Here are the two chains we work with, each numbered in sequence from its first residue.

Target, the TonB C-terminal domain-containing protein from Marinobacter lutaoensis: MSYHDQLALRIAEVMARQPLPGVRQLKEVRRIRLELYLMANGTLTRARVMTSSGIESMDSAAYRAALAASPYPEPPGGKKGKGGEERFEVDVEVTPRSATGVRG

Starting binder, a nanobody: QVQLVESGGGLVQPGGSLRLSCVDSRSISGVDFMNWYRQAPGKERELVAALPRDGSTGYADSVKGRFTISRDNAKNTVYLQMRDLKPEDTAVYYCNLQNISDGGKDPWGQGTQVTVSS

Predicted structure:
Amino acid sequence: MSYHDQLALRIAEVMARQPLPGVRQLKEVRRIRLELYLMANGTLTRARVMTSSGIESMDSAAYRAALAASPYPEPPGGKKGKGGEERFEVDVEVTPRSATGVRG
Amino acid sequence: QVQLVESGGGLVQPGGSLRLSCVDSRSISGVDFMNWYRQAPGKERELVAALPRDGSTGYADSVKGRFTISRDNAKNTVYLQMRDLKPEDTAVYYCNLQNISDGGKDPWGQGTQVTVSS
């Protein structure tokens, strides 16, 4: 499993434990793209919604899940963290009929 | 307009201590990320300490055990307590506070100069 997939999985696991009001009314797949900055030990230092799903409550849920998922698995490579943190982009998908349909 | 003000820097001898402060016009109780960075002349800005609301604190290896980040919500202030200062800690120190609504912009303050010299 790639490191990127591990990040997406961590966020998906946290989101699965939370009720998502409005997800049952979804008619199509929604995507949220998050920007995450991680220290070498997996501590989340910054996060933002890069691309909105178009639904504010869903965006907020993905963002909060990313905060709660810290610390993440340690980033591979051992060299990154120019300036002490490394940037990642993660796609979170929410599918119709699923409160936990998150994909990386 | 929201503004960050860093203070507490100065000239100190090796082995000395300083406490940096970061004050924001907004309430810090709603802030998700409270970080300190530093930039020495000719070097990249680097993360020194991180205090995420929902996670554990993080420190750069070079300062671990010597620096402590903390917050005082009543005073609307984030602190960086620096102990056992070394010449390599000489830099301008910047505070950065973010929540979900601050995405996309990167307002850095003027910073506060720390100089460690015998």
């Amino acid at each position: 499993m790639s490191y990127h997939d591990q990040l997406a999985l961590r966020i998906a696991e946290v989101m699965a434990r939370q009720p998502l009001p409005g997800v049952r009314q979804l008619k199509e797949v929604r995507r949220i793209r998050l920007e995450l900055y991680l220290m070498a030990n997996g501590t989340l230092t910054r996060a933002r919604v890069m691309t909105s799903s178009g639904i504010e409550s869903m965006d907020s849920a993905a963002y909060r899940a990313a905060l709660a998922a810290s610390p993440y698995p340690e980033p591979p490579g051992g060299k990154k963290g120019k300036g002490g943190e490394e940037r990642f982009e993660v796609d979170v998908e929410v599918t119709p009929r699923s409160a936990t349909g998150v994909r990386g | 307009q929201v503004q960050l003000v860093e203070s507490g820097g100065g000239l100190v001898q090796p082995g000395g201590s300083l406490r940096l402060s970061c004050v924001d016009s907004r309430s810090i109780s709603g802030v998700d990320f409270m970080n300190w960075y530093r930039q020495a002349p000719g070097k990249e800005r680097e993360l020194v300490a991180a205090l995420p609301r929902d996670g554990s604190t993080g420190y750069a290896d070079s300062v671990k055990g010597r620096f402590t980040i903390s917050r005082d919500n009543a005073k609307n202030t984030v602190y960086l307590q620096m102990r056992d200062l070394k010449p390599e800690d000489t830099a301008v120190y910047y505070c950065n506070l973010q929540n979900i609504s601050d995405g996309g912009k990167d307002p850095w303050g003027q910073g506060t100069q720390v100089t460690v010299s015998s």

The site on the target combines a strand, Thr45 to Val49, with a helix that presents Ser60, Tyr63, Arg64 and Leu67. Met39 sits on a neighbouring strand, and loops bring in Thr43, Leu44, Ser70, Gly83 and Glu85.

On the binder, the first loop (CDR1) does much of the work. Asp32 hydrogen-bonds to Tyr63 and lies against Leu67, Phe33 covers the strand from Leu44 to Ala47 and reaches Leu67, and the Asn35 side chain bonds to the backbone of Thr45. In the second loop (CDR2), Ala50 rests on Thr45. In the third (CDR3), Ile100 sits on Tyr63 and also bonds to it through its own backbone. From the framework, Tyr37 meets Glu85, Glu46 meets Gly83, and Leu47 touches Met39 and pairs backbone to backbone with Gly83.

Everything here, structures and binding outcomes alike, is computed; nothing has been measured. In each round we change the best design so far, which I call the parent.

## Round 1: Asn35Leu, Pro52Leu, Gly58Tyr, Gly104Trp

Four mutations arrive together. In the parent, Asn35 holds the backbone of Thr45. The other three make only light contact: Pro52 with Thr43 and Leu44, Gly58 with Met39 and Thr43, and Gly104 with Arg48.

The combination is predicted to bind far worse, so the parent stays. The model finds no dependable placement for this variant, so there are no new contacts to read. Leucine cannot replace the side-chain hydrogen bond of Asn35, which may contribute, but the four mutations cannot be separated.

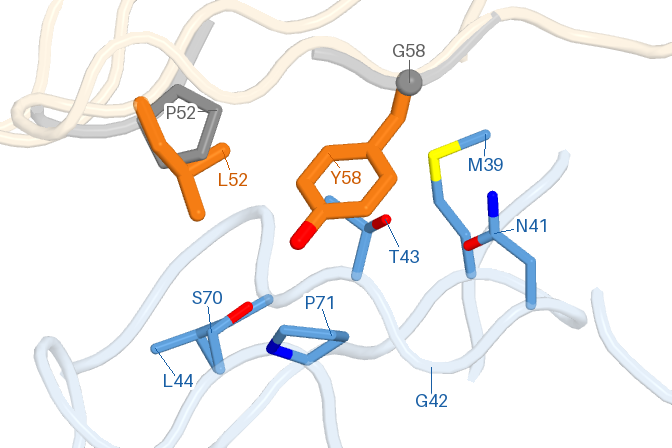
Gly58Tyr and Pro52Leu laid onto the parent's pose, with the old side chains gray, the new ones orange and target residues such as Met39, Thr43, Leu44 and Ser70 blue. The close-ups each come from a single predicted structure, whose polar contacts are dashed; the discussion ignores those that don't recur across predictions.

## Round 2: Gly104Ser

Now a single mutation in CDR3. Gly104 just grazes Arg48 of the target.

By the score, Ser104 is inferior to the parent, which we keep. The binder shifts on the target, and Ser104 has no lasting contact there. The small polar side chain seems to find no partner, though that alone hardly explains the shift.

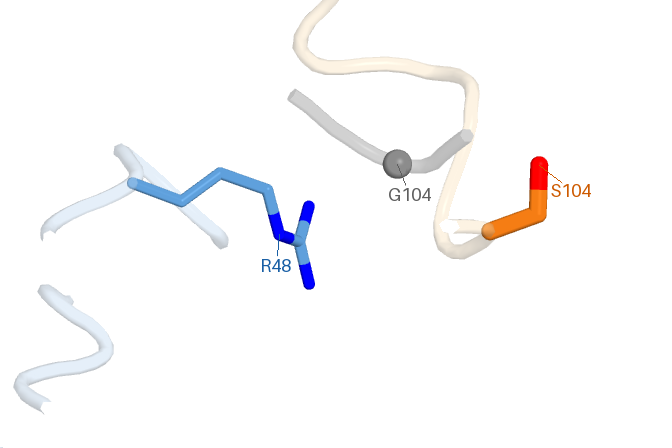
Gly104Ser near Arg48 of the target.

## Round 3: Asp32Gly, Phe33Asp, Gly58Ser, Ile100Lys

This set touches all three loops. Asp32 bonds to Tyr63 and lies on Leu67; Phe33 covers Leu44 to Ala47 and Leu67; Gly58 brushes Met39 and Thr43; Ile100 sits on Tyr63.

Together these mutations are expected to hurt binding badly, and the parent is unchanged. Again the modelling gives no trustworthy pose. One plausible factor is Phe33Asp, which swaps a large aromatic for a small charged group where the parent has broad nonpolar contact. The set as a whole takes the blame, not any one member.

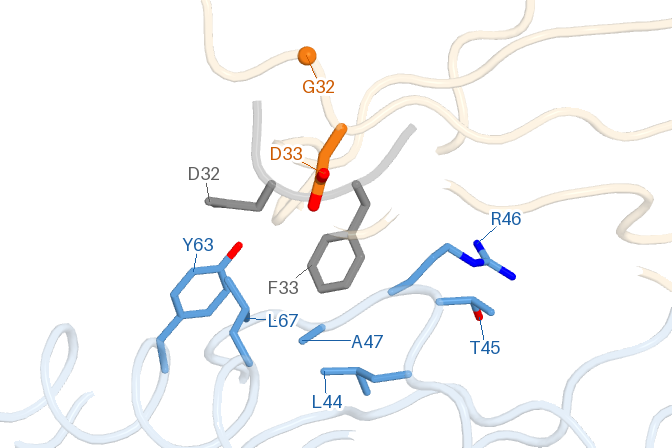
Phe33Asp and Asp32Gly laid onto the parent's pose, with target residues Leu44 to Ala47, Tyr63 and Leu67.

## Round 4: Ile100Tyr

Back to one mutation. Ile100 packs against Tyr63 and hydrogen-bonds to it through its backbone.

Tyr100 is predicted to bind worse, and the parent carries on. The new side chain does find partners: it lies on Val49 and Ser52 of the target and hydrogen-bonds to Asp59. But both links to Tyr63 are gone, and the binder's Glu44 now sits near the target's Glu85, two negative charges close together. The likely reading is that the new contacts do not repay those costs.

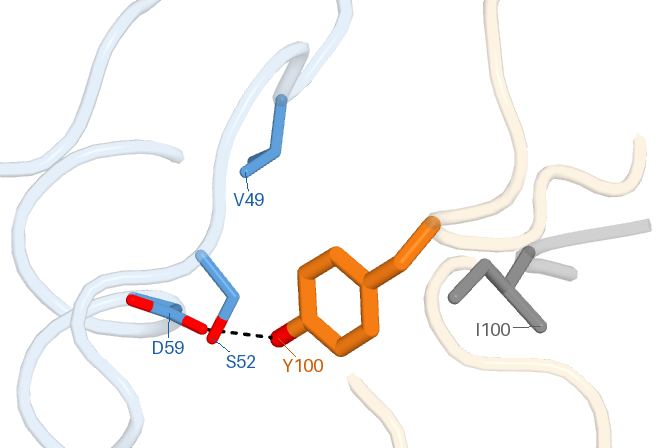
Ile100Tyr in its new pose, with the old binder laid on and target residues Val49, Ser52 and Asp59.

## Round 5: Asp32Gly

Here is one member of round 3 on its own. Asp32 gives the parent its hydrogen bond to Tyr63 and its contact with Leu67.

What does removing the side chain do? The score drops a long way, and the parent remains. No reliable pose comes back, so we cannot trace what replaces the old contacts. Glycine has no side chain to bond to Tyr63, and that loss is a reasonable suspect.

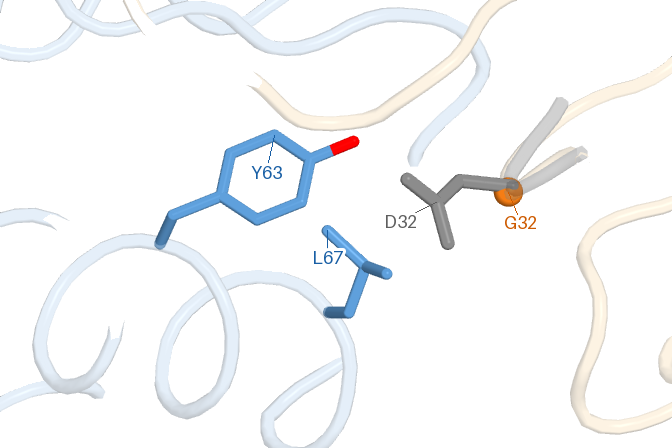
Asp32Gly laid onto the parent's pose, with target residues Tyr63 and Leu67.

## Round 6: Gly104Val

We return to the glycine that grazes Arg48, this time with a branched nonpolar side chain.

Val104 is expected to hurt, and the parent is retained. The binder shifts, while residue 104 still does no more than graze Arg48. Valine offers that charged residue little, so the added bulk appears to buy nothing.

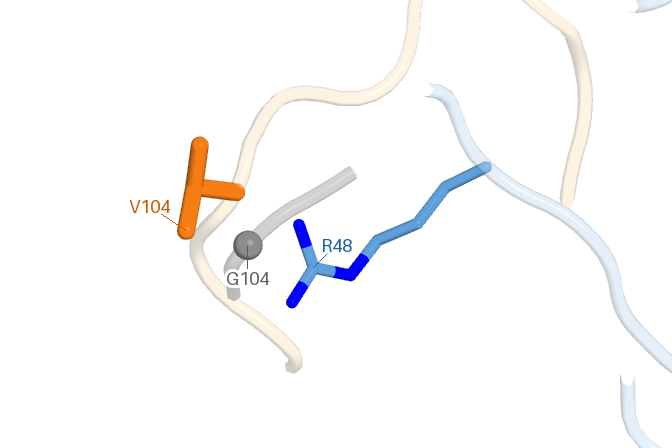
Gly104Val near Arg48 of the target.

## Round 7: Asp32Met

Asp32 again, with its hydrogen bond to Tyr63 and its contact with Leu67. Methionine keeps some size but drops the charge.

The mutation is inferior by the score, so the parent holds its place. The pose moves: Met32 now lies against Glu56 of the target, and the neighbouring Phe33 touches Asp59. Methionine cannot make aspartate's hydrogen bond, which probably matters here as it may for glycine.

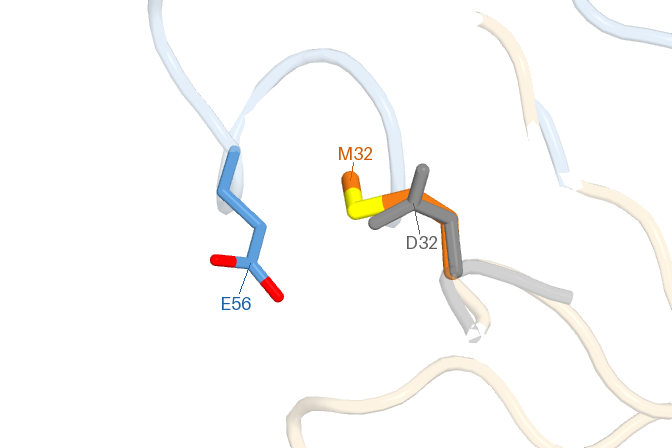
Asp32Met in its new pose, with the old binder laid on and target residue Glu56.

## Round 8: Ala50Lys

Ala50, at the edge of CDR2, rests its small side chain on Thr45.

Lys50 is predicted to bind worse than the parent, which we keep. The long side chain hydrogen-bonds to the backbone of Ala68 and Ser70, yet the whole binder shifts and the contact with Thr45 goes. Probably there is too little room here for a long, charged side chain in the parent's arrangement.

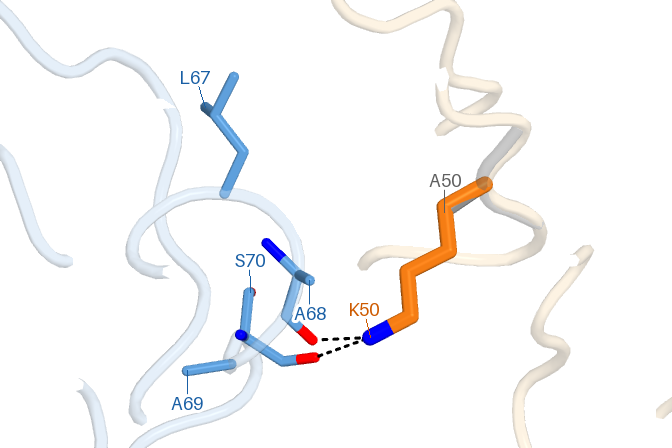
Ala50Lys in its new pose, with the old binder laid on and target residues Leu67 to Ser70.

## Round 9: Pro52Tyr, Gly58Phe, Gln98Trp, Ile100Glu

Three aromatics and an acid go in together. Pro52 grazes Thr43 and Leu44, Gly58 grazes Met39 and Thr43, Gln98 grazes Arg46, and Ile100 holds Tyr63.

The prediction is far worse binding, and the parent does not change. With no settled pose, the contacts say nothing about which mutation does the damage. Three bulky rings at once may simply crowd the interface.

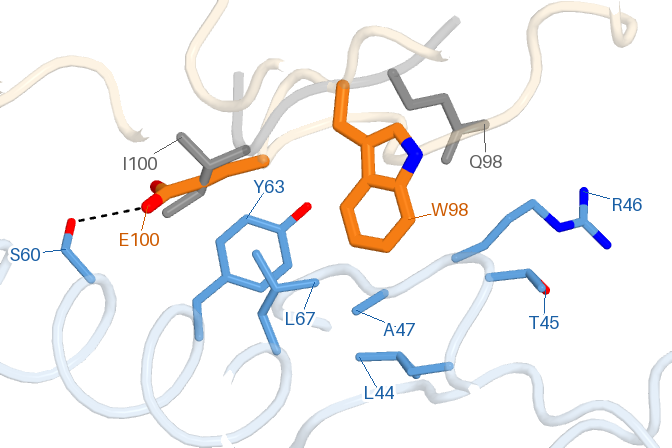
Gln98Trp and Ile100Glu, with target residues including Arg46, Ser60, Tyr63 and Leu67.

## Round 10: Ile100Arg

Position 100 alone once more, where Ile100 sits on Tyr63 and bonds to it through its backbone.

Arg100 is far inferior by the score, and the parent stands. The pose shifts, leaving the arginine with only glancing contact to Val49 and Ser52 of the target. As with Tyr100, both links to Tyr63 vanish, and that shared loss is a likely part of the problem.

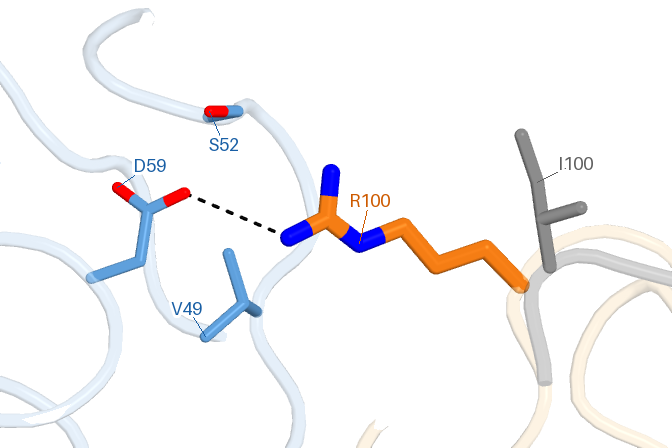
Ile100Arg in its new pose, with the old binder laid on and target residues Val49, Ser52 and Asp59.

## Round 11: Phe33Met, Asn35Tyr, Pro52Ala, Asp54Tyr

Two of these residues are well engaged: Phe33 across the strand and Leu67, and Asn35 on the backbone of Thr45. Pro52 touches Thr43 and Leu44 lightly, and Asp54 has no lasting contact.

The group is expected to hurt binding severely; the parent continues. No dependable pose emerges. Changing Phe33 and Asn35 together disturbs two established contacts, a fair suspicion but not an isolated cause.

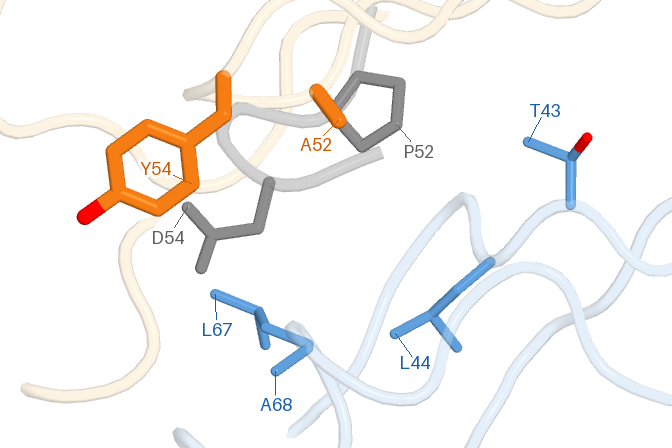
Asp54Tyr and Pro52Ala laid onto the parent's pose, with target residues Thr43, Leu44, Leu67 and Ala68.

## Round 12: Pro52Arg

Pro52 has only its light touch on Thr43 and Leu44.

Arg52 is predicted to bind better, and this design becomes the new parent. The binder shifts a little in character as well as place: the arginine side chain now hydrogen-bonds to the backbone of Leu44 and to Ser70. A long polar side chain can reach hydrogen-bonding partners that proline's cannot, which likely helps.

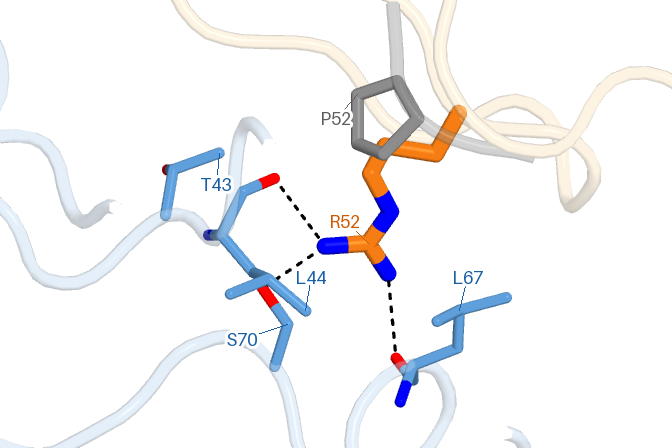
Pro52Arg, with target residues Thr43, Leu44, Leu67 and Ser70.

## Round 13: Ile100Glu

In the new parent, Ile100 touches Ser60 and Tyr63 and keeps its backbone bond to Tyr63. Glutamate, part of the group in round 9, now comes alone.

It is superior by the score, and the parent moves on to include Glu100. The glutamate keeps every contact of the isoleucine and adds a hydrogen bond to Ser60. Nearby, Leu47 gains Gly84 and Arg52 gains Leu67, while Arg52 gives up its bond to the backbone of Leu44. The likely advantage is a polar group beside Ser60 without the loss of Tyr63.

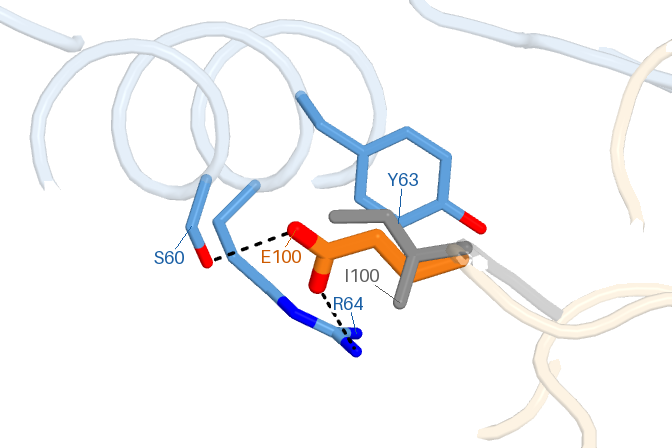
Ile100Glu, with target residues Ser60, Tyr63 and Arg64.

## Round 14: Asn99Gly

Next door in CDR3, Asn99 only skims Tyr63.

Gly99 is predicted to bind far worse, so the parent with Arg52 and Glu100 stays. The pose shifts. Gly99 gains a backbone hydrogen bond to Tyr63, and Phe33, Asn35 and Arg52 pick up contacts with Ser70, Thr45 and Thr43 in turn. Against that, Asp32 loses its hold on Tyr63 and Phe33 leaves Thr45. Losing the Asp32 bond is the likeliest cost.

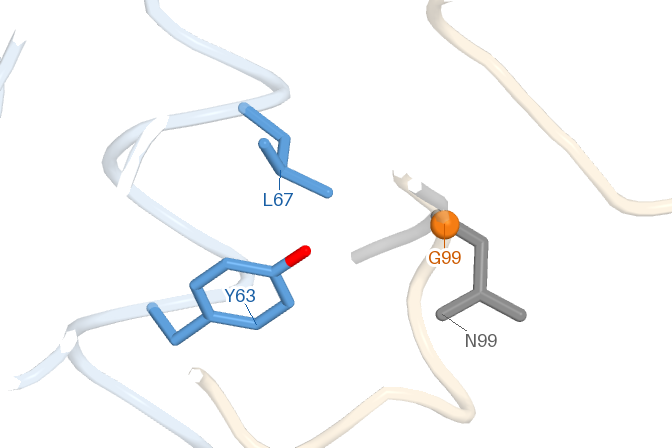
Asn99Gly in its new pose, with the old binder laid on and target residues Tyr63 and Leu67.

## Round 15: Arg52Lys, Gly58Thr, Gln98Phe, Asn99Gly

Gly99 returns with three companions. In the parent, Arg52 bonds to the backbone of Leu67 and to Ser70, and also lies on Leu67. Gly58 grazes Met39 and Thr43, Gln98 grazes Arg46, and Asn99 skims Tyr63.

Together they are expected to help, and all four join the parent. Lys52 bonds to the backbone of Leu44 and to Ser70, Thr58 settles on Met39 and Thr43, and Phe98 lies on Arg46. Gly99 stays marginal, while Glu100 gains backbone pairing with Val49. Some contacts go, among them Phe33 with Tyr63. The fuller contacts at 58 and 98 may drive the gain, but no single mutation can claim it.

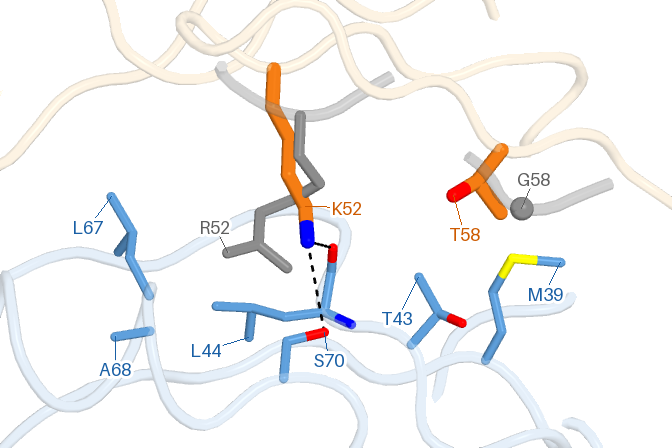
Arg52Lys and Gly58Thr, with target residues Met39, Thr43, Leu44, Leu67 and Ser70.

## Round 16: Asp32Leu, Asn35Pro, Phe98Tyr, Gly99Glu

Asp32 now has a salt bridge to Arg64 besides its contacts with Tyr63 and Leu67. Asn35 holds the backbone of Thr45, Phe98 lies on Arg46, and Gly99 skims Ala47, Arg48 and Tyr63.

The set is predicted to bind far worse, and the parent is kept. The binder lands in a different pose, where Tyr98 hydrogen-bonds to Arg17 and the other three new residues have no lasting contact. Neither leucine nor proline can supply the polar side-chain bonds they replace, a probable factor in a mixed result.

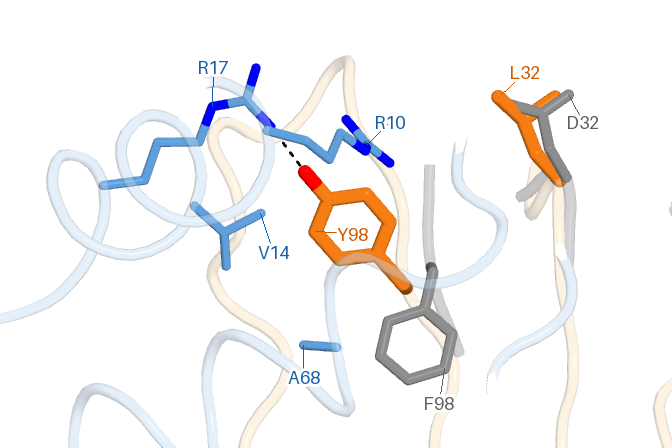
Phe98Tyr and Asp32Leu in the new pose, with the old binder laid on and target residues Arg10, Val14, Arg17 and Ala68.

## Round 17: Val31Pro, Lys52Met, Arg53Ser, Phe98Leu

Val31 has no lasting contact. Lys52 bonds to the backbone of Leu44 and to Ser70, Arg53 sits near Arg64 with like charge, and Phe98 lies on Arg46.

By the score this combination is far inferior, and the parent survives. The model offers no pose to rely on. Methionine cannot replace lysine's hydrogen bonds, which may be part of the story, but the four changes remain tangled.

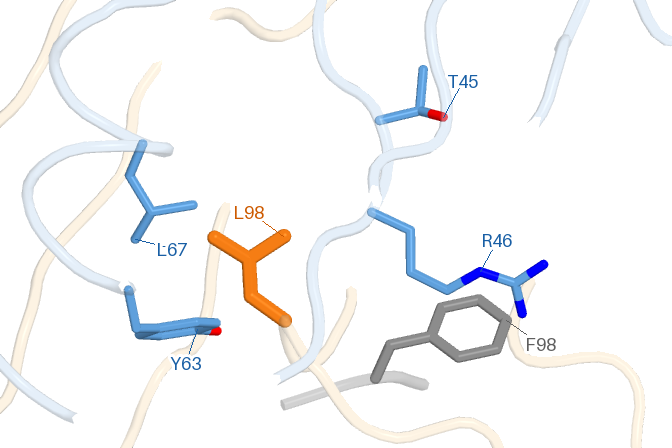
Phe98Leu, with target residues Thr45, Arg46, Tyr63 and Leu67.

## The design we end with

The best design is the parent from round 15. It carries Pro52Lys, Gly58Thr, Gln98Phe, Asn99Gly and Ile100Glu, and is predicted to bind far better than the start.

Final binder: QVQLVESGGGLVQPGGSLRLSCVDSRSISGVDFMNWYRQAPGKERELVAALKRDGSTTYADSVKGRFTISRDNAKNTVYLQMRDLKPEDTAVYYCNLFGESDGGKDPWGQGTQVTVSS

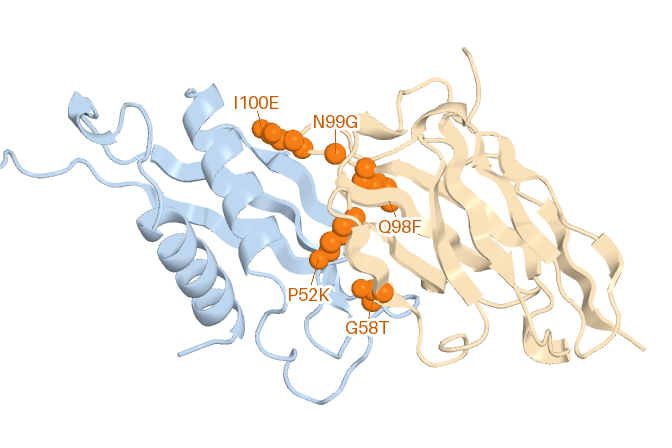
The whole final complex, with the target pale blue, the binder pale orange and the side chains that differ from the start shown as orange spheres.

## What this target wants from a binder

The predictions favor an acid at position 32, facing Tyr63 and Arg64; glycine and methionine each fare worse alone. They also favor keeping Phe33 on the strand and Asn35 on the backbone of Thr45, though replacements there are tried only in groups. Position 50 suits a small residue better than lysine.

At 52, a long, positively charged side chain that reaches Leu44 and Ser70 looks best: arginine helps alone, lysine within a group. At 100, glutamate serves Ser60 and keeps Tyr63, whereas tyrosine and arginine lose Tyr63. Threonine at 58 and phenylalanine at 98 look promising, but only as part of a set. Glycine at 99 depends on its surroundings, harmful alone and acceptable in that set.

What to avoid, then, is giving up the polar bonds of Asp32, adding serine or valine at 104, and crowding several bulky groups into the loops at once.